Editing a nanobody against Pseudomonas thioredoxin 1

The target was thioredoxin 1 from the Pseudomonas syringae group, a member of a family of small redox proteins. The site lay mainly on two helical stretches, bordered by loop residues and part of a strand.

Target sequence: MSVIVVNDDEFVKALEKKPPFLLAEFSRPGKNTFGEDDYSTRTGKIMDDLALEYDGKVVILRLPMESCEKTVKAYNVESVPTVIFFKQGERLETVTDFHLKFWFKTRLNEWLAQE

Starting nanobody: QVQLQESGGGLVQAGGSLTLSCAVSGLASSVHVNGWFRQAPGKEREFVAAINLIGGSTYYTDSVKGRFTISRDNAKNTVFLQMNSLKPEDTAVYYCAASVLDLLGGDFSTELFFYWGQGTQVTVSS

The two are predicted to dock like this:
Amino acid sequence: MSVIVVNDDEFVKALEKKPPFLLAEFSRPGKNTFGEDDYSTRTGKIMDDLALEYDGKVVILRLPMESCEKTVKAYNVESVPTVIFFKQGERLETVTDFHLKFWFKTRLNEWLAQE
Amino acid sequence: QVQLQESGGGLVQAGGSLTLSCAVSGLASSVHVNGWFRQAPGKEREFVAAINLIGGSTYYTDSVKGRFTISRDNAKNTVFLQMNSLKPEDTAVYYCAASVLDLLGGDFSTELFFYWGQGTQVTVSS
């Protein structure tokens, strides 16, 4: 399953379903001062890869900052990229630094193994 | 879907007490924050109190601190607002509200609450 782009109401509905594992990627894609993909864009590409690799195991949602103002306010999201990990609808961890795909896979595999 | 049903409103004399109840049903276990808001005639709906169901933290608007207490009975999925030392300025329609979001920023704006009851009238006479 691909990453699903959502607004505030769609995100609330997704949490209400209590998926076993959900990643919420807060995004504002763009370029850095050198014309390269910024960290938000790079994180988005990592999330795209993870959605395919963890299909059926982890739900991955993309929350554009401009379309998710209520959720941004609710979780006090002050920067991009920010990824919030949820377990059964409950927030498990908020990640505000850029990380490579392997870092996310290590975290996800640890949580899946505990099930 | 989360459904909210308030009860316990009524007429009370200044200095009196009243307990409001809010029965939470449907997807009640998805709720992370319950709150109470009130709307006086001619005014906008304002935040009164909230309880974070993760950890049990409570929050109050300044004008009710020390007089009102929000609490929850987990077994009954019921949220209470105990209102003591009531004043005429507490007269309003009181609304129970719920959010699926954690509300980590400490801001309890109405737009962050996705489910609302129909309201219960509280009237405090002098």

All structures here were modeled, so every effect on binding should be taken as a prediction rather than a measurement. Numbering is sequential along each chain and follows no antibody scheme.

At the start, the binder's CDR3 covered the target's Phe11, Val12, Leu15, Ala74 and Tyr75, and met its charged Glu16, Lys70, Lys73 and Arg91. CDR1 reached the target's Glu16, Lys18 and Gly89. Each edit was made on the running best, initially this nanobody.

Design 1. Carrying Ser30→Tyr in CDR1, the modeled complex appeared far less stable than the running best. The binder's serine had rested against the target's Glu16. With tyrosine, no reliable binding arrangement emerged, so there were no new contacts to inspect. The ring may have been too large for this spot.

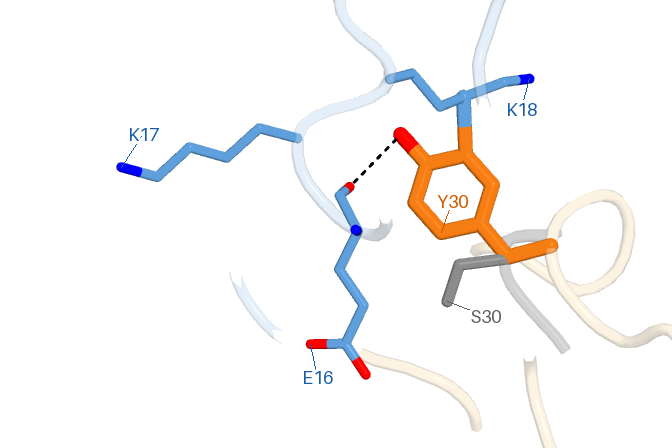
Ser30→Tyr near the target's Glu16, Lys17 and Lys18, with the old side chain gray, the new one orange and target residues blue. These views use one predicted model apiece and draw its polar contacts as dashes; the text follows the consensus of the predictions, so the two can differ.

Design 2. The binder bearing Leu101→Ile in CDR3 was predicted to stick far worse than the running best. Leucine had nestled among the target's Phe11, Val12, Ala74 and Tyr75, whereas the isoleucine variant could not be placed with confidence. Isoleucine is just as greasy but branches closer to the backbone, so shape probably mattered.

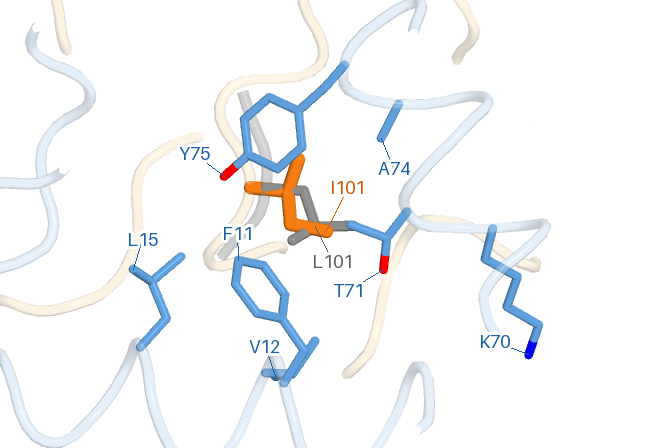
Leu101→Ile with the target's Phe11, Val12, Leu15, Lys70, Thr71, Ala74 and Tyr75.

Design 3. Basically, Glu111→Asp in CDR3 left predicted binding about where it was. Glutamate had touched the target's Lys70 and formed a salt bridge with Lys73. The shorter aspartate kept the first contact and lost the bridge, which suggested that this charge pair contributed little. The running best was retained.

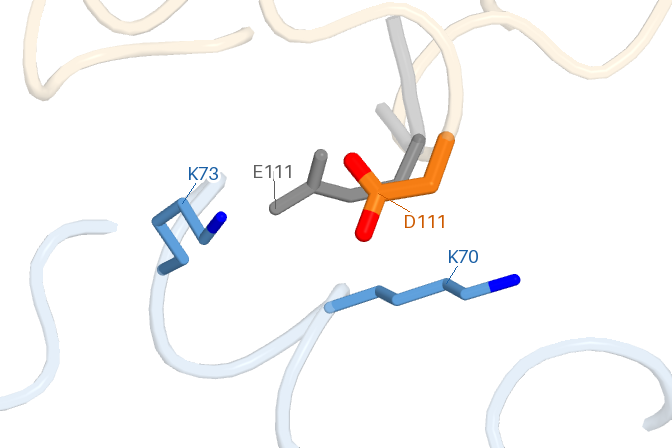
Glu111→Asp beside the target's Lys70 and Lys73.

Design 4. What Leu112→Phe in CDR3 did to computed binding was weaken it greatly. Leucine had leaned on the target's Lys70 and Lys73, whose long hydrocarbon stems can offer a nonpolar surface. Phenylalanine gave no trustworthy model of the complex, leaving a poor fit of the ring as only a guess.

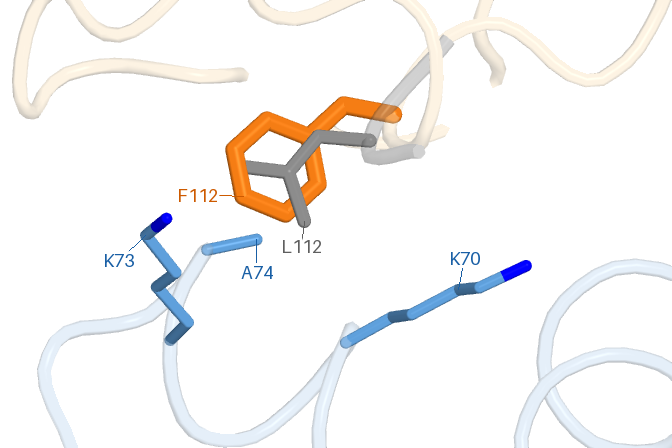
Leu112→Phe with the target's Lys70, Lys73 and Ala74.

Design 5. Predicted affinity for the Asp107→Tyr variant went down. This CDR3 aspartate had both touched the target's Lys73 and paired with its positive charge. Tyrosine preserved the touch but could not supply a salt bridge. Apparently Lys73's pairing with position 107 mattered more than its pairing with position 111.

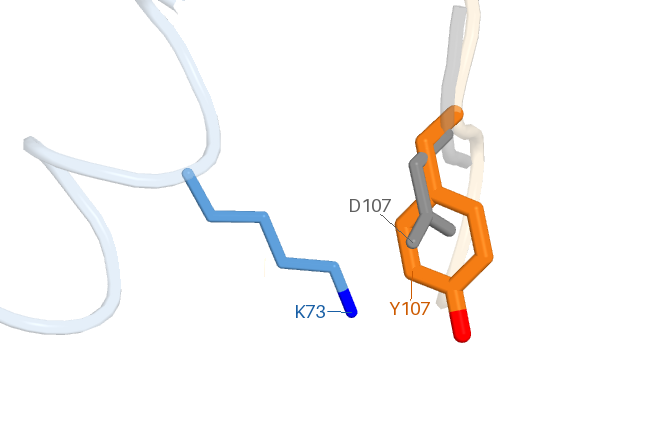
Asp107→Tyr beside the target's Lys73.

Design 6. The Ser29→Asp variant looked, in the model, like a better binder than the running best. This CDR1 serine had hydrogen-bonded to the target's Lys18, and aspartate did so through its backbone. A negative charge near a lysine may have helped, although no salt bridge appeared to confirm that. Asp29 was carried forward.

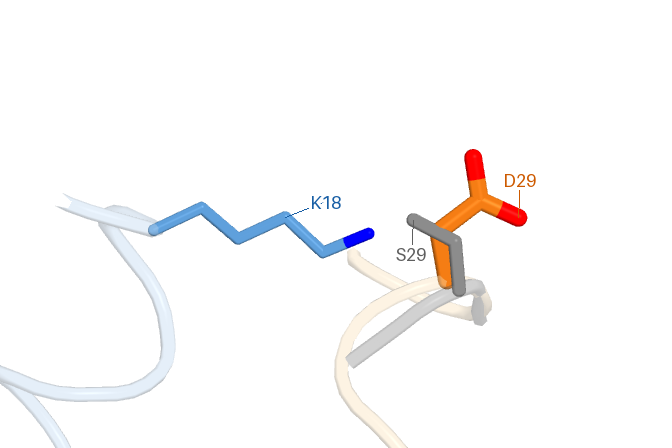
Ser29→Asp beside the target's Lys18.

Design 7. Carrying Leu112→Phe, now alongside Asp29, the complex was predicted to be far less stable than the running best. The ring kept leucine's contacts with the target's Lys70 and Lys73 and added Ala74. Elsewhere, however, the binder's His32 lost its hydrogen bond to the Gly89 backbone, Leu101 left Val12, and Asp102 left Tyr75. The extra bulk seemed to unsettle the surrounding interface.

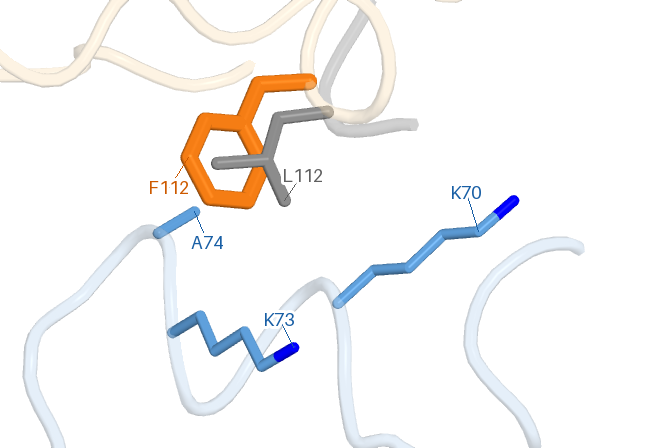
Leu112→Phe among the target's Lys70, Lys73 and Ala74.

Design 8. The binder bearing Leu103→Phe in CDR3 was expected to hold the target far more weakly than the running best. Both side chains lay against the target's Ala74, so the ring found no new partner. Meanwhile the binder's Asp29 lost its backbone hydrogen bond to Lys18. The binder may have shifted, but these contacts hardly explained so large a drop.

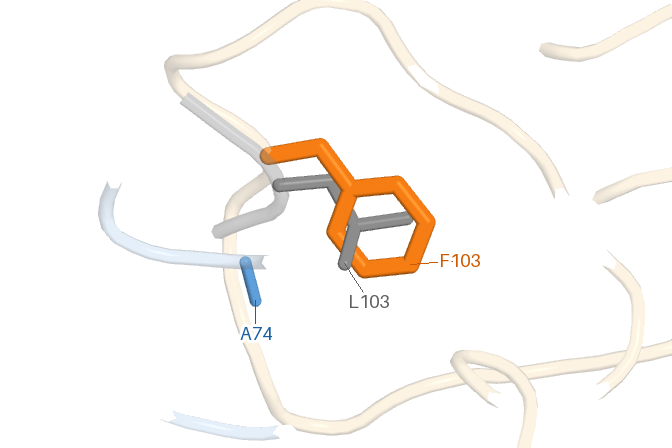
Leu103→Phe beside the target's Ala74.

Design 9. Ser30→Tyr, this time with Asp29 next door, pushed predicted binding sharply downward. Serine had still been touching the target's Glu16, and tyrosine again left the binder's placement uncertain. Changing the neighbor had evidently not made the ring acceptable.

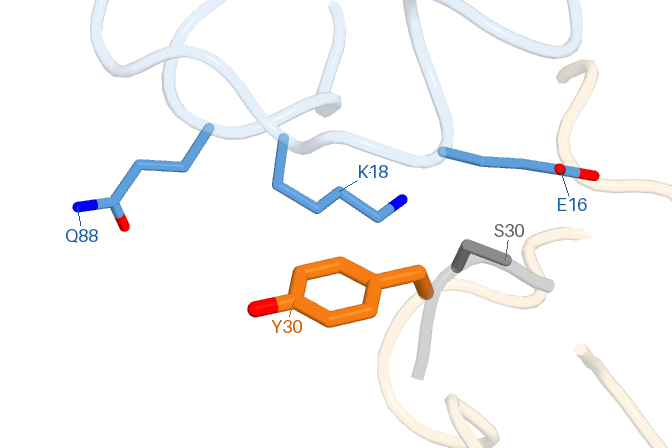
Ser30→Tyr near the target's Glu16, Lys18 and Gln88.

Design 10. What Leu101→Phe did to modeled binding was strengthen it. Phenylalanine kept leucine's contacts with the target's Phe11, Val12, Ala74 and Tyr75, and also reached Lys70 and Thr71. The binder's Glu111 settled against Lys73, and Leu112 against Ala74. In exchange, His32 and Leu104 lost their hydrogen bonds to the backbones of Gly89 and Ala74, respectively, and Asp102 parted from Tyr75. The flat ring probably filled the space between the helices well enough to outweigh those losses. Phe101 joined Asp29 in the running best.

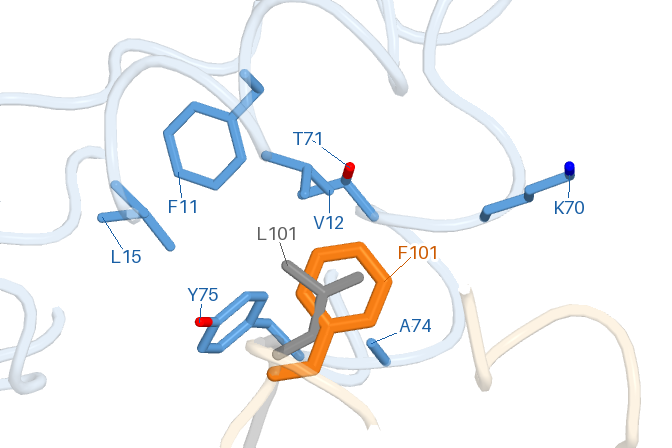
Leu101→Phe amid the target's Phe11, Val12, Leu15, Lys70, Thr71, Ala74 and Tyr75.

Design 11. Predicted affinity for the Phe101→Pro variant fell steeply. Proline retained only the target's Val12 and Tyr75, giving up Phe11, Lys70, Thr71 and Ala74. The binder's Leu104 regained its backbone bond to Ala74 and touched Tyr75 and Arg91, but Glu111, Phe114 and Tyr115 each lost contact, with Lys73, Lys70 and Glu16, respectively. Short and rigid, proline likely left the hydrophobic patch underfilled.

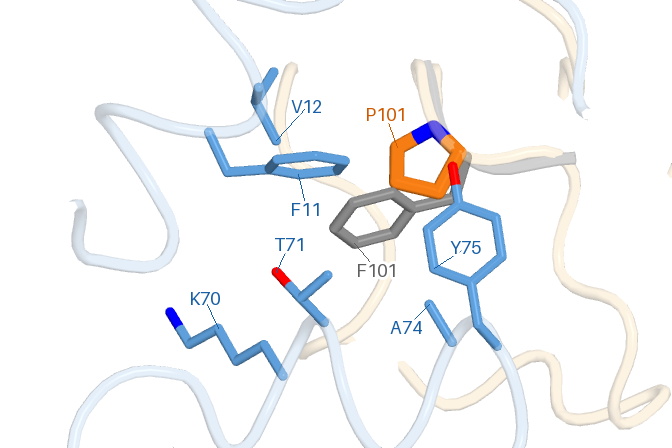
Phe101→Pro with the target's Phe11, Val12, Lys70, Thr71, Ala74 and Tyr75.

Design 12. The Ser30→Arg variant looked like a worse binder than the running best in the prediction. Arginine kept serine's contact with the target's Glu16, hydrogen-bonded to that residue's backbone and reached Lys18. This put two positive charges close together, and the binder's Asp29 lost its bond to Lys18. Both repulsion and crowding could have contributed.

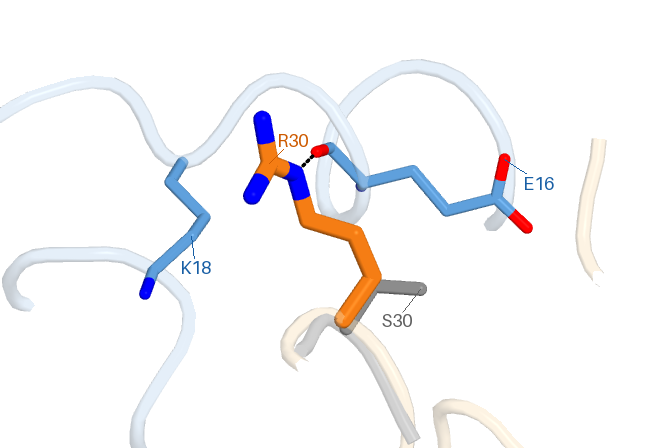
Ser30→Arg beside the target's Glu16 and Lys18.

Design 13. Carrying Ser30→Asn, the computed complex appeared much less stable than the running best. Asparagine touched the target's Glu16, as serine had, and added a hydrogen bond to its backbone. The contacts did not explain the decline. Still, a neutral residue had fared worse than arginine, so charge could not be the whole story here.

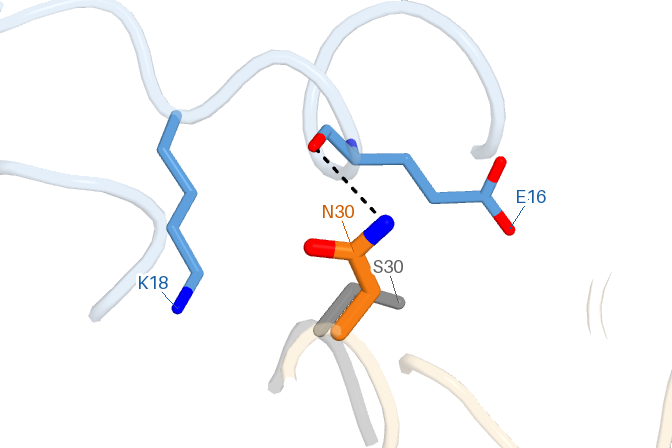
Ser30→Asn beside the target's Glu16 and Lys18.

Design 14. The binder bearing Asp102→Val in CDR3 was predicted to cling far less well than the running best. Aspartate had formed a salt bridge with the target's Arg91, and the valine variant yielded no dependable complex. Losing the charge was a plausible cause, though valine's branching might also have disturbed the loop.

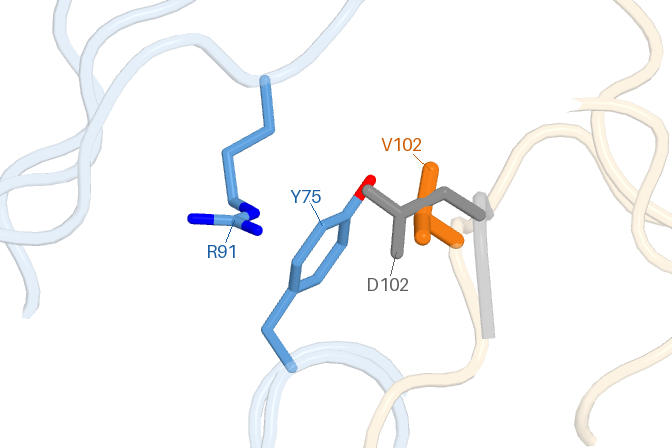
Asp102→Val near the target's Tyr75 and Arg91.

Design 15. Basically, Leu112→Ile drove expected binding a long way down. Leucine had been lying against the target's Lys70, Lys73 and Ala74, while isoleucine left the binding arrangement unresolved. Since both a ring and leucine's own isomer had done poorly, this spot seemed to favor leucine's particular shape.

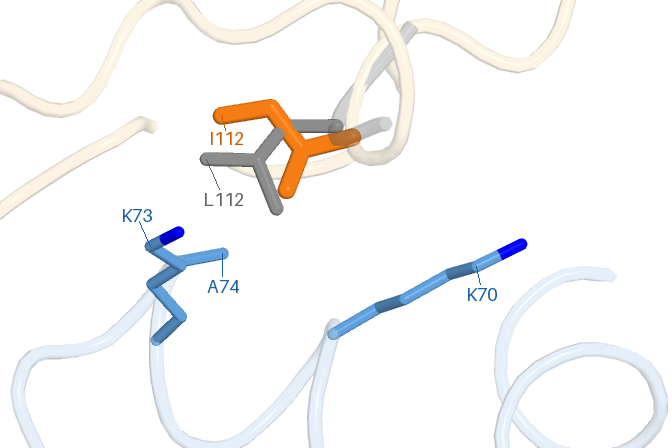
Leu112→Ile with the target's Lys70, Lys73 and Ala74.

Design 16. What Ser30→Gln did to predicted binding was weaken it severely. Glutamine kept the contact with the target's Glu16, bonded to its backbone and touched Lys18, gains that did not account for the result. Every replacement tried here was larger than serine, so limited room was the simplest inference.

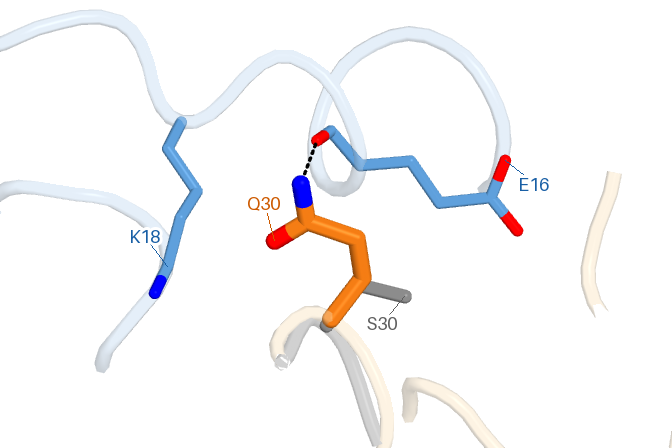
Ser30→Gln beside the target's Glu16 and Lys18.

The overall best was design 10, carrying Ser29→Asp and Leu101→Phe. Its interface was modeled with confidence, and it was predicted to bind far better than the starting nanobody.

Final sequence: QVQLQESGGGLVQAGGSLTLSCAVSGLADSVHVNGWFRQAPGKEREFVAAINLIGGSTYYTDSVKGRFTISRDNAKNTVFLQMNSLKPEDTAVYYCAASVFDLLGGDFSTELFFYWGQGTQVTVSS

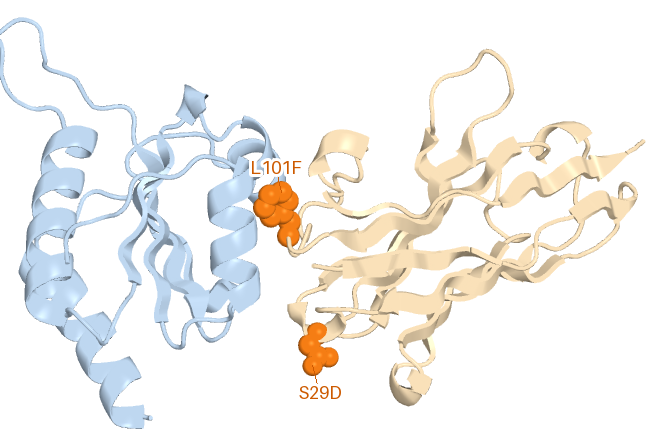
The whole final complex, with the target pale blue, the binder pale orange and the side chains of Ser29→Asp and Leu101→Phe as orange spheres.

So what did this target want from a binder? The predictions favored a hydrophobic center, with phenylalanine at binder position 101 spanning the target's Phe11, Val12, Ala74 and Tyr75, and leucines at 103 and 112 against Ala74. The binder's Val100, Phe114 and Tyr115 also contacted the target, but were never varied.

Around that center, the predictions favored aspartates at binder positions 29, 102 and 107, facing the target's Lys18, Arg91 and Lys73, and a small serine at 30 beside Glu16. Position 111 accepted either acidic residue. They argued against enlarging position 30, putting isoleucine or proline at 101, phenylalanine at 103, or phenylalanine or isoleucine at 112, and against giving up the salt bridges at 102 and 107.